The surface in question is mostly helical, with aromatic and aliphatic side chains lying among charged ones. It belongs to a DUF6455 family protein from Rhodobacterales, possibly a single domain of it, and the binder covering it is a nanobody. However plausible they look, all structures and binding effects here are computed, not measured.

Target: MLTKFFERLDARAALVSQMADRVGVDFAENINRAPEVVGDYRAAVMRCTGCTEADRCATIDASVHEVPGYCRNKLLLDRLAVA

Starting nanobody: QVQLVESGGGLAKPGGSLRLSCVATGTSLRILGMGWYRQAPGKDRELVAEISSGGTINYADSVKGRFTISRDDAKNAVYLQMSDLKSEDTAVYYCNILGIDLSSPTRHIRFYWGQGTRVTVSS

Numbering is sequential along each chain, with no antibody scheme. Every change is to the binder, and each mutant is compared with the parent sequence, the best design so far. At the start, binder Glu50 forms a salt bridge with target Arg42, while CDR3 lies against target Tyr41.

Q: Classify changing arginine 30 to leucine and isoleucine 109 to leucine: enhancing, neutral or detrimental?

A: Detrimental, by prediction. In CDR1, Arg30 only grazes target Asn32. In CDR3, Ile109 packs against target Phe27, Ala28 and Tyr41, with a backbone hydrogen bond to Tyr41. The mutant cannot be placed reliably, so neither change can be singled out.

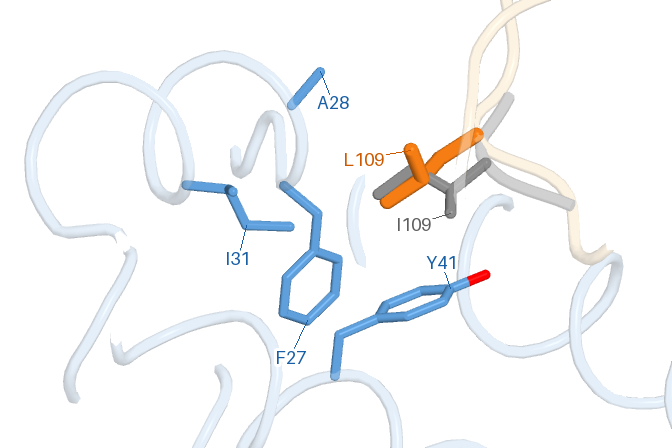
Isoleucine 109 to leucine near target Phe27 and Tyr41, with the old side chain gray, the new one orange and target residues blue. Here and below, any dashes link polar atoms that lie close in one sampled model; the discussion ignores those that don't recur across predictions.

Q: Suppose we change arginine 107 to glycine and phenylalanine 111 to tyrosine. Is that an upgrade?

A: No, more of a wash in the model. Position 107 has no lasting contact either way. Also in CDR3, the ring at 111 keeps target Tyr41 and Val45 and trades Arg42 for Leu9, apparently an even exchange. The parent sequence stays.

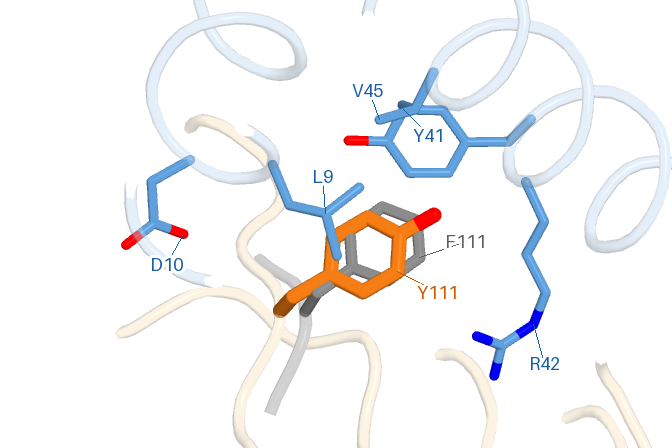
Phenylalanine 111 to tyrosine near target Leu9, Tyr41 and Val45.

Q: Does changing arginine 30 to leucine and leucine 32 to tryptophan make the association less stable?

A: Yes, it is predicted to be less stable. Leu32 in CDR1 rests on target Ala28 and Ile31, where tryptophan may be too bulky. But no dependable pose emerges, and losing Arg30 could also be responsible.

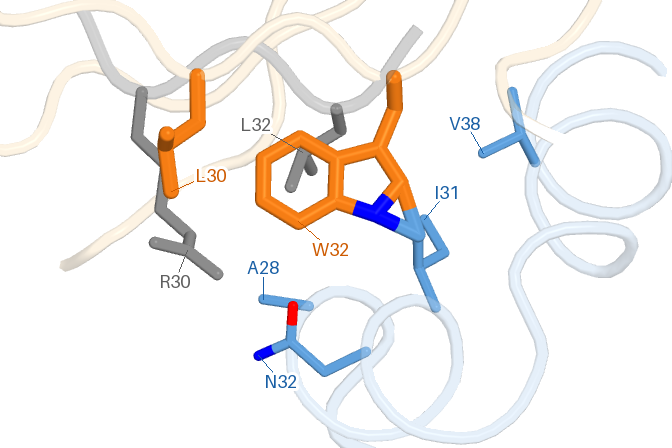
Leucine 32 to tryptophan and arginine 30 to leucine near target Ala28, Ile31 and Asn32.

Q: Is changing asparagine 96 to glutamate and isoleucine 109 to methionine likely to strengthen binding?

A: No, the prediction is neutral. At 96 in CDR3, a hydrogen bond to target Arg42 becomes a salt bridge, but binder Tyr37 and Leu98 lose contacts with that arginine. Met109 keeps the packing without the backbone hydrogen bond. Gains and losses seem to cancel, and neither change is kept.

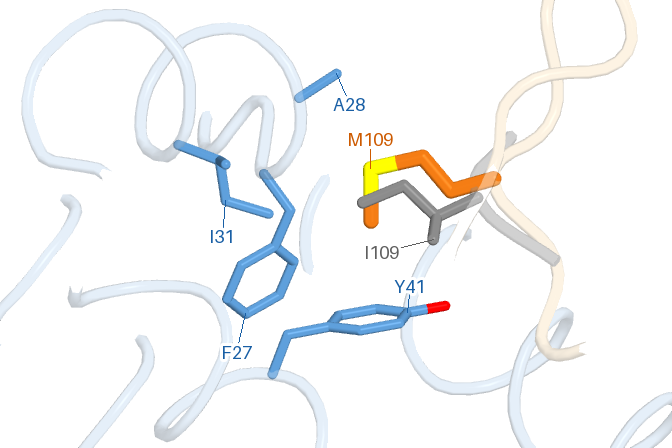
Isoleucine 109 to methionine near target Phe27, Ala28 and Tyr41.

Q: How would changing glycine 33 to phenylalanine and histidine 108 to arginine affect engagement with the target?

A: It greatly strengthens predicted engagement. Gly33 in CDR1 has no side chain to offer, whereas phenylalanine covers target Ile31, Pro35 and Val38. His108 in CDR3 only brushes target Ser17; arginine packs against Ala14 and Ser17 and reaches Asp10 with a salt bridge and a hydrogen bond to its backbone. Added nonpolar burial and charge pairing plausibly outweigh some lost CDR2 packing. This becomes the parent sequence.

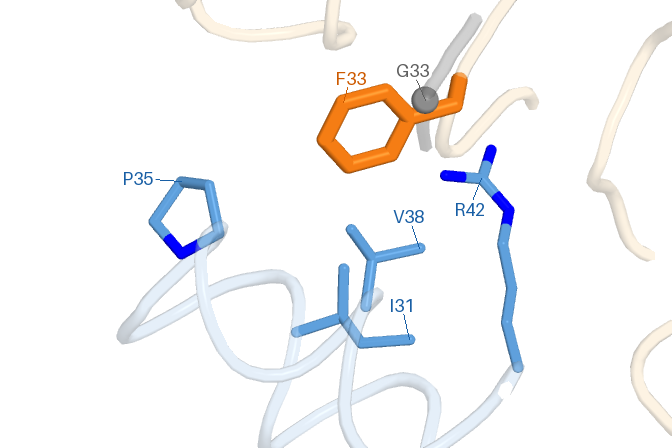
Glycine 33 to phenylalanine near target Ile31, Pro35 and Val38.

Q: Enhancing, neutral or detrimental: arginine 30 to leucine with arginine 108 to asparagine?

A: Strongly detrimental, as computed. In this parent, binder Arg30 pairs with target Glu29, and Arg108 with target Asp10. Neither replacement can form a salt bridge, which may be why the mutant finds no convincing pose.

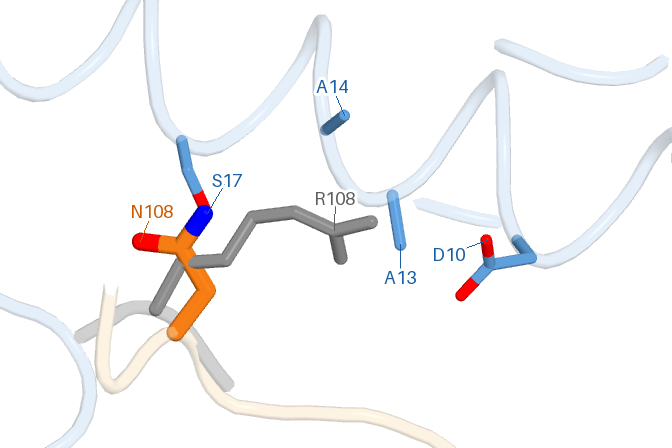
Arginine 108 to asparagine near target Asp10, Ala14 and Ser17.

Q: Would threonine 56 to serine with isoleucine 109 to valine be an upgrade?

A: No, a large predicted downgrade. Each side chain loses one carbon, and with it a contact: position 56 in CDR2 leaves target Pro35, and 109 leaves target Phe27. Binder Phe33 also loses Pro35, and Arg108 switches from target Asp10 to Asp21. Thinner packing is a likely cause.

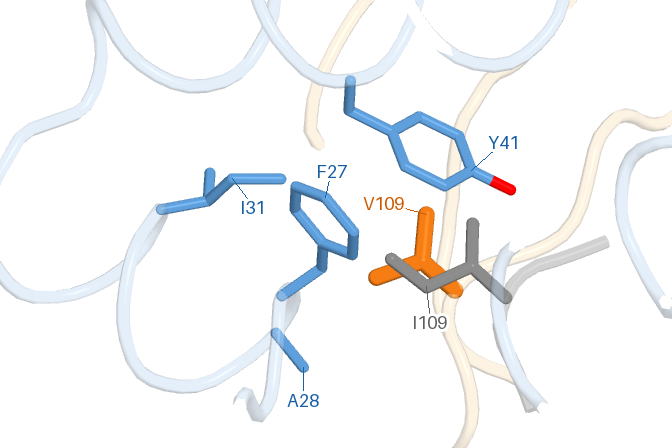
Isoleucine 109 to valine near target Phe27, Ala28 and Tyr41.

Q: Do serine 28 to aspartate and phenylalanine 33 to glycine destabilize the association?

A: Yes, severely, in the model. Position 28 in CDR1 has no persistent contact before or after. Removing the ring at 33 gives up its packing on target Ile31, Pro35 and Val38, and binder Arg108 loses its salt bridge too. This suggests the ring matters, though the added charge could contribute.

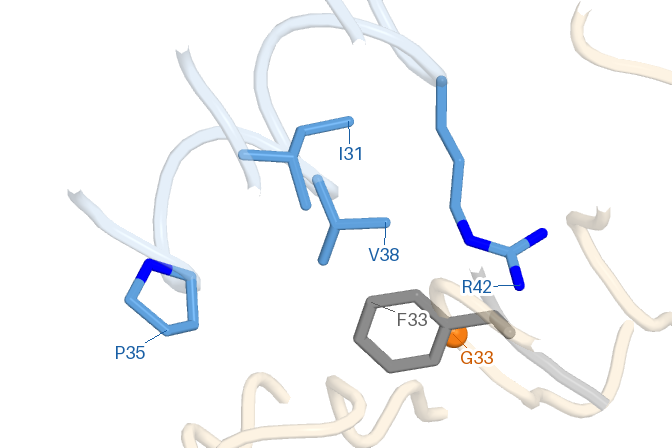
Phenylalanine 33 to glycine near target Ile31, Pro35 and Val38.

Q: Are isoleucine 109 to proline and phenylalanine 111 to tyrosine likely to strengthen binding?

A: Yes, stronger binding is predicted. Pro109 gives up target Ala28, keeps Phe27 and Tyr41, and makes a backbone hydrogen bond to Tyr41. Tyr111 leaves Tyr41, keeps target Leu9, Ala13 and Val45, and gains a backbone hydrogen bond to Asp10. The pose shifts, bringing binder Phe33 onto target Val38 and Arg42. Proline may stiffen CDR3 in a useful shape, but Tyr111's earlier neutral result came in another background, so credit stays with the pair. Both enter the parent sequence.

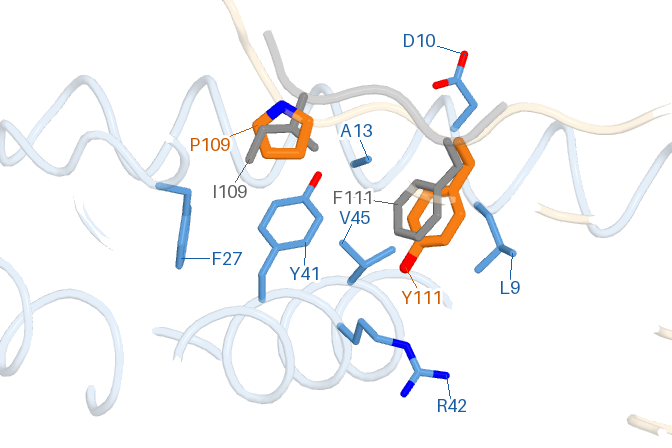
Phenylalanine 111 to tyrosine and isoleucine 109 to proline near target Leu9, Asp10, Phe27 and Tyr41.

Q: What do glycine 54 to arginine and asparagine 58 to aspartate do to engagement?

A: They sharply weaken predicted engagement. Neither CDR2 position holds the target in the parent, and the mutant has no reliable pose, so contacts do not explain this. Perhaps the loop needs glycine's backbone freedom.

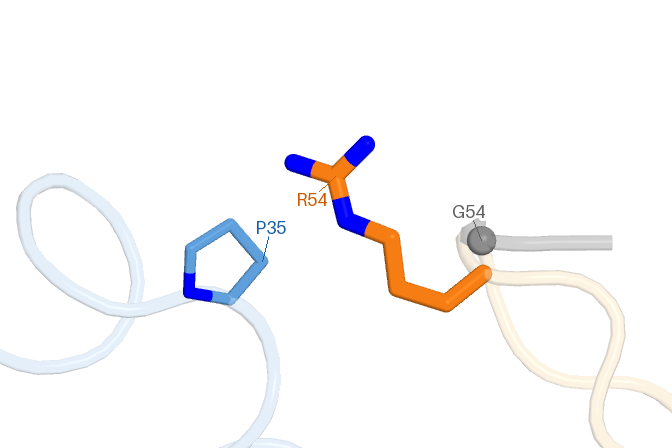
Glycine 54 to arginine near target Pro35.

Q: How would you classify leucine 32 to arginine with phenylalanine 33 to leucine?

A: Highly detrimental to predicted affinity. Binder Leu32 now sits on target Ile31 and Val38, with Phe33 beside it. Putting a charge against that nonpolar patch while shrinking its neighbor plausibly spoils the fit, although the pose is too uncertain to inspect.

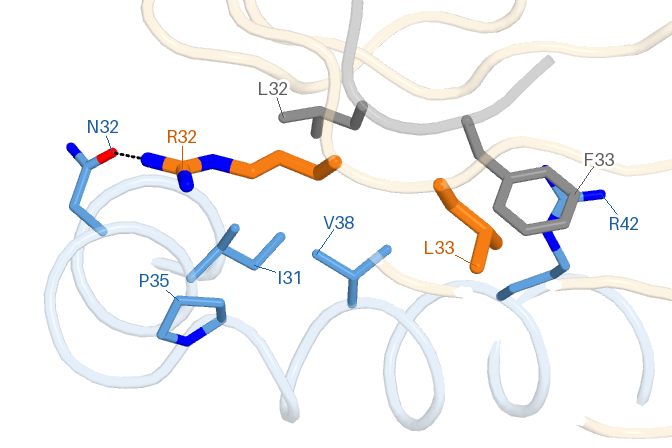
Leucine 32 to arginine and phenylalanine 33 to leucine near target Ile31, Val38 and Arg42.

Q: Suppose we swap arginine 108 to asparagine and arginine 110 to lysine. An upgrade?

A: No, a modelled downgrade. In this parent's CDR3, Arg108 pairs with target Asp21 and Arg110 with target Asp10. Both salt bridges vanish, though Asn108 still touches target Ser17. Lysine keeps the charge yet makes no stable contact, hinting that arginine's reach and broad, bonding tip matter.

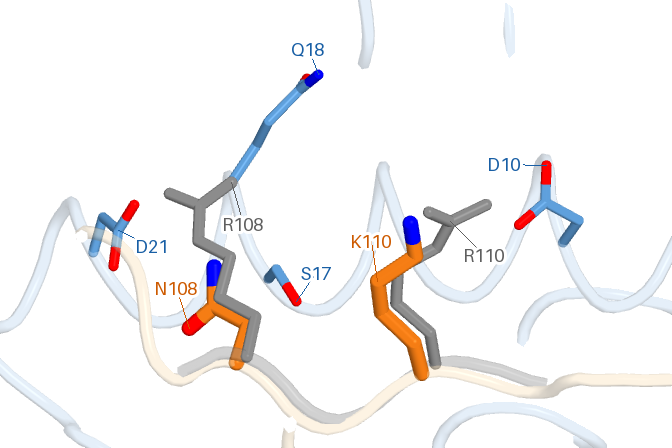
Arginine 108 to asparagine and arginine 110 to lysine near target Asp10, Ser17 and Asp21.

Q: Is the association less stable with phenylalanine 33 to asparagine and leucine 98 to valine?

A: Yes, far less stable by computation. Phe33 and CDR3's Leu98 both pack on target Arg42, with Leu98 also on Tyr41. Smaller side chains probably leave this area poorly covered, but no trustworthy pose is available to confirm it.

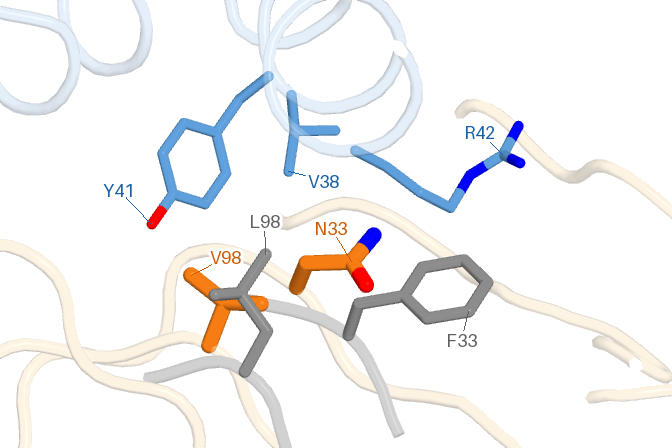
Leucine 98 to valine and phenylalanine 33 to asparagine near target Val38, Tyr41 and Arg42.

Q: Is binding likely to strengthen with phenylalanine 33 to aspartate and isoleucine 100 to tyrosine?

A: No, it is predicted to weaken greatly. Asp33 keeps target Val38 and forms a salt bridge with Arg42. Tyr100 in CDR3 keeps target Ala28 and adds a hydrogen bond to Asn32. Yet the pose shifts, pulling binder Leu32 off target Val38 and framework Tyr37 off target Phe5 and Phe6. New polar bonds apparently cannot repay the lost hydrophobic packing.

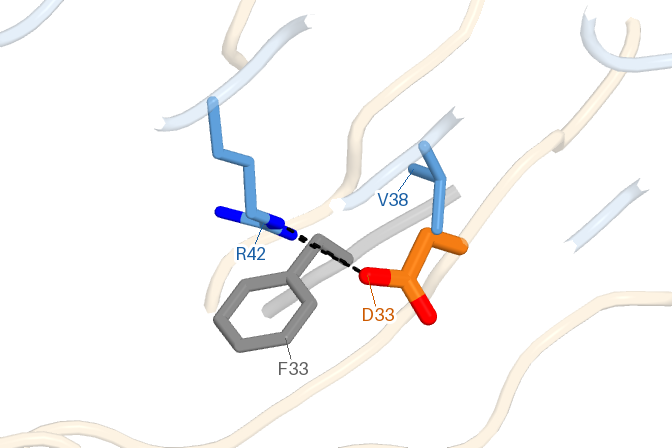
Phenylalanine 33 to aspartate near target Val38 and Arg42.

Q: How does engagement respond to leucine 98 to valine and tyrosine 111 to isoleucine?

A: It weakens greatly in the prediction, and the pose becomes unreliable. Valine may fall short of target Tyr41 and Arg42, while isoleucine may not span target Leu9, Ala13 and Val45 as the ring does. Both replacements also branch next to the backbone, which could reshape CDR3.

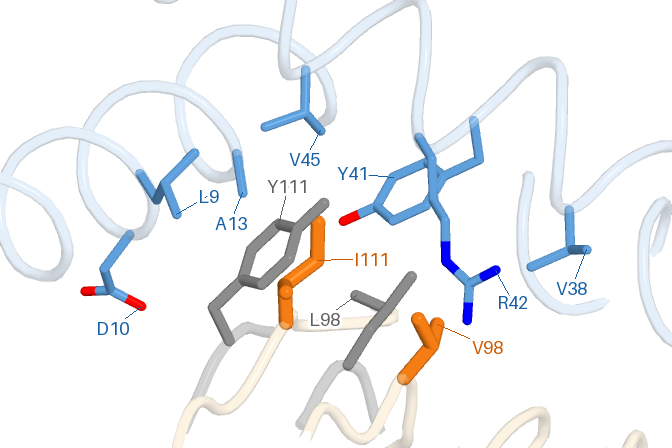
Tyrosine 111 to isoleucine and leucine 98 to valine near target Leu9, Ala13, Tyr41 and Val45.

Q: Are asparagine 96 to phenylalanine and isoleucine 100 to phenylalanine enhancing, neutral or detrimental?

A: Very detrimental, as modelled. Asn96 touches target Phe6, whereas Phe96 makes no lasting contact, and Phe100 merely retains target Ala28. Binder Leu98 loses target Arg42, and Tyr111 loses target Ala13. The extra bulk seems to disturb neighbors without adding packing.

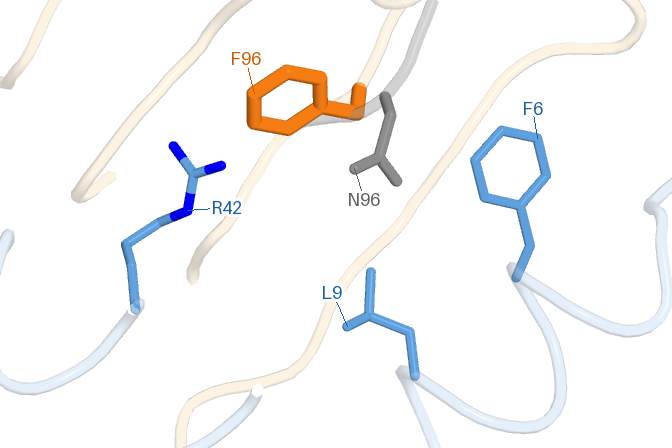
Asparagine 96 to phenylalanine near target Phe6, Leu9 and Arg42.

The best design overall carries glycine 33 to phenylalanine, histidine 108 to arginine, isoleucine 109 to proline and phenylalanine 111 to tyrosine. It is predicted to bind far better than the starting nanobody, with moderate confidence in the interface.

Final sequence: QVQLVESGGGLAKPGGSLRLSCVATGTSLRILFMGWYRQAPGKDRELVAEISSGGTINYADSVKGRFTISRDDAKNAVYLQMSDLKSEDTAVYYCNILGIDLSSPTRRPRYYWGQGTRVTVSS

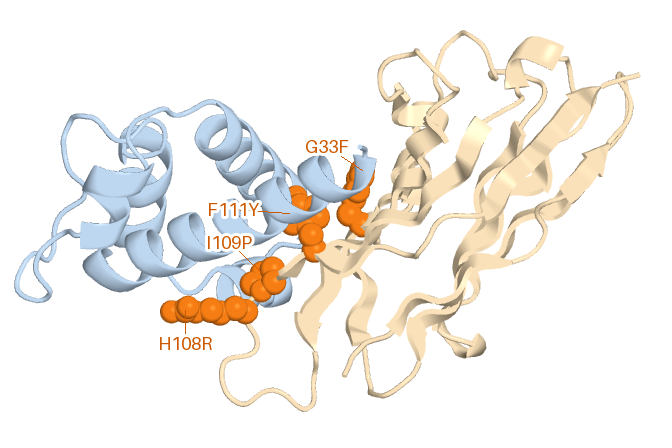
The final complex, with the target pale blue, the binder pale orange and side chains that differ from the start as orange spheres.

What does this target want? The predictions favor broad hydrophobic coverage: binder Leu32 and Phe33 over target Ile31 and Val38, Leu98 and Pro109 around target Tyr41, and an aromatic ring at 111 against target Leu9, Ala13 and Val45. Framework Tyr37, Tyr94 and Trp113 surround target Phe6. For polar contacts, they favor binder Glu50 opposite target Arg42, arginines at 108 and 110 opposite target Asp21 and Asp10, and Arg30 beside target Asn32.

Since changes come in pairs, the warnings are provisional. The predictions argue against small or polar residues at 33, valine at 98 or 109, charge or bulk at 32, extra rings at 96 and 100, and replacing those arginines. Even apparently idle CDR2 positions deserve care, and a new salt bridge seems a poor trade when it costs packing.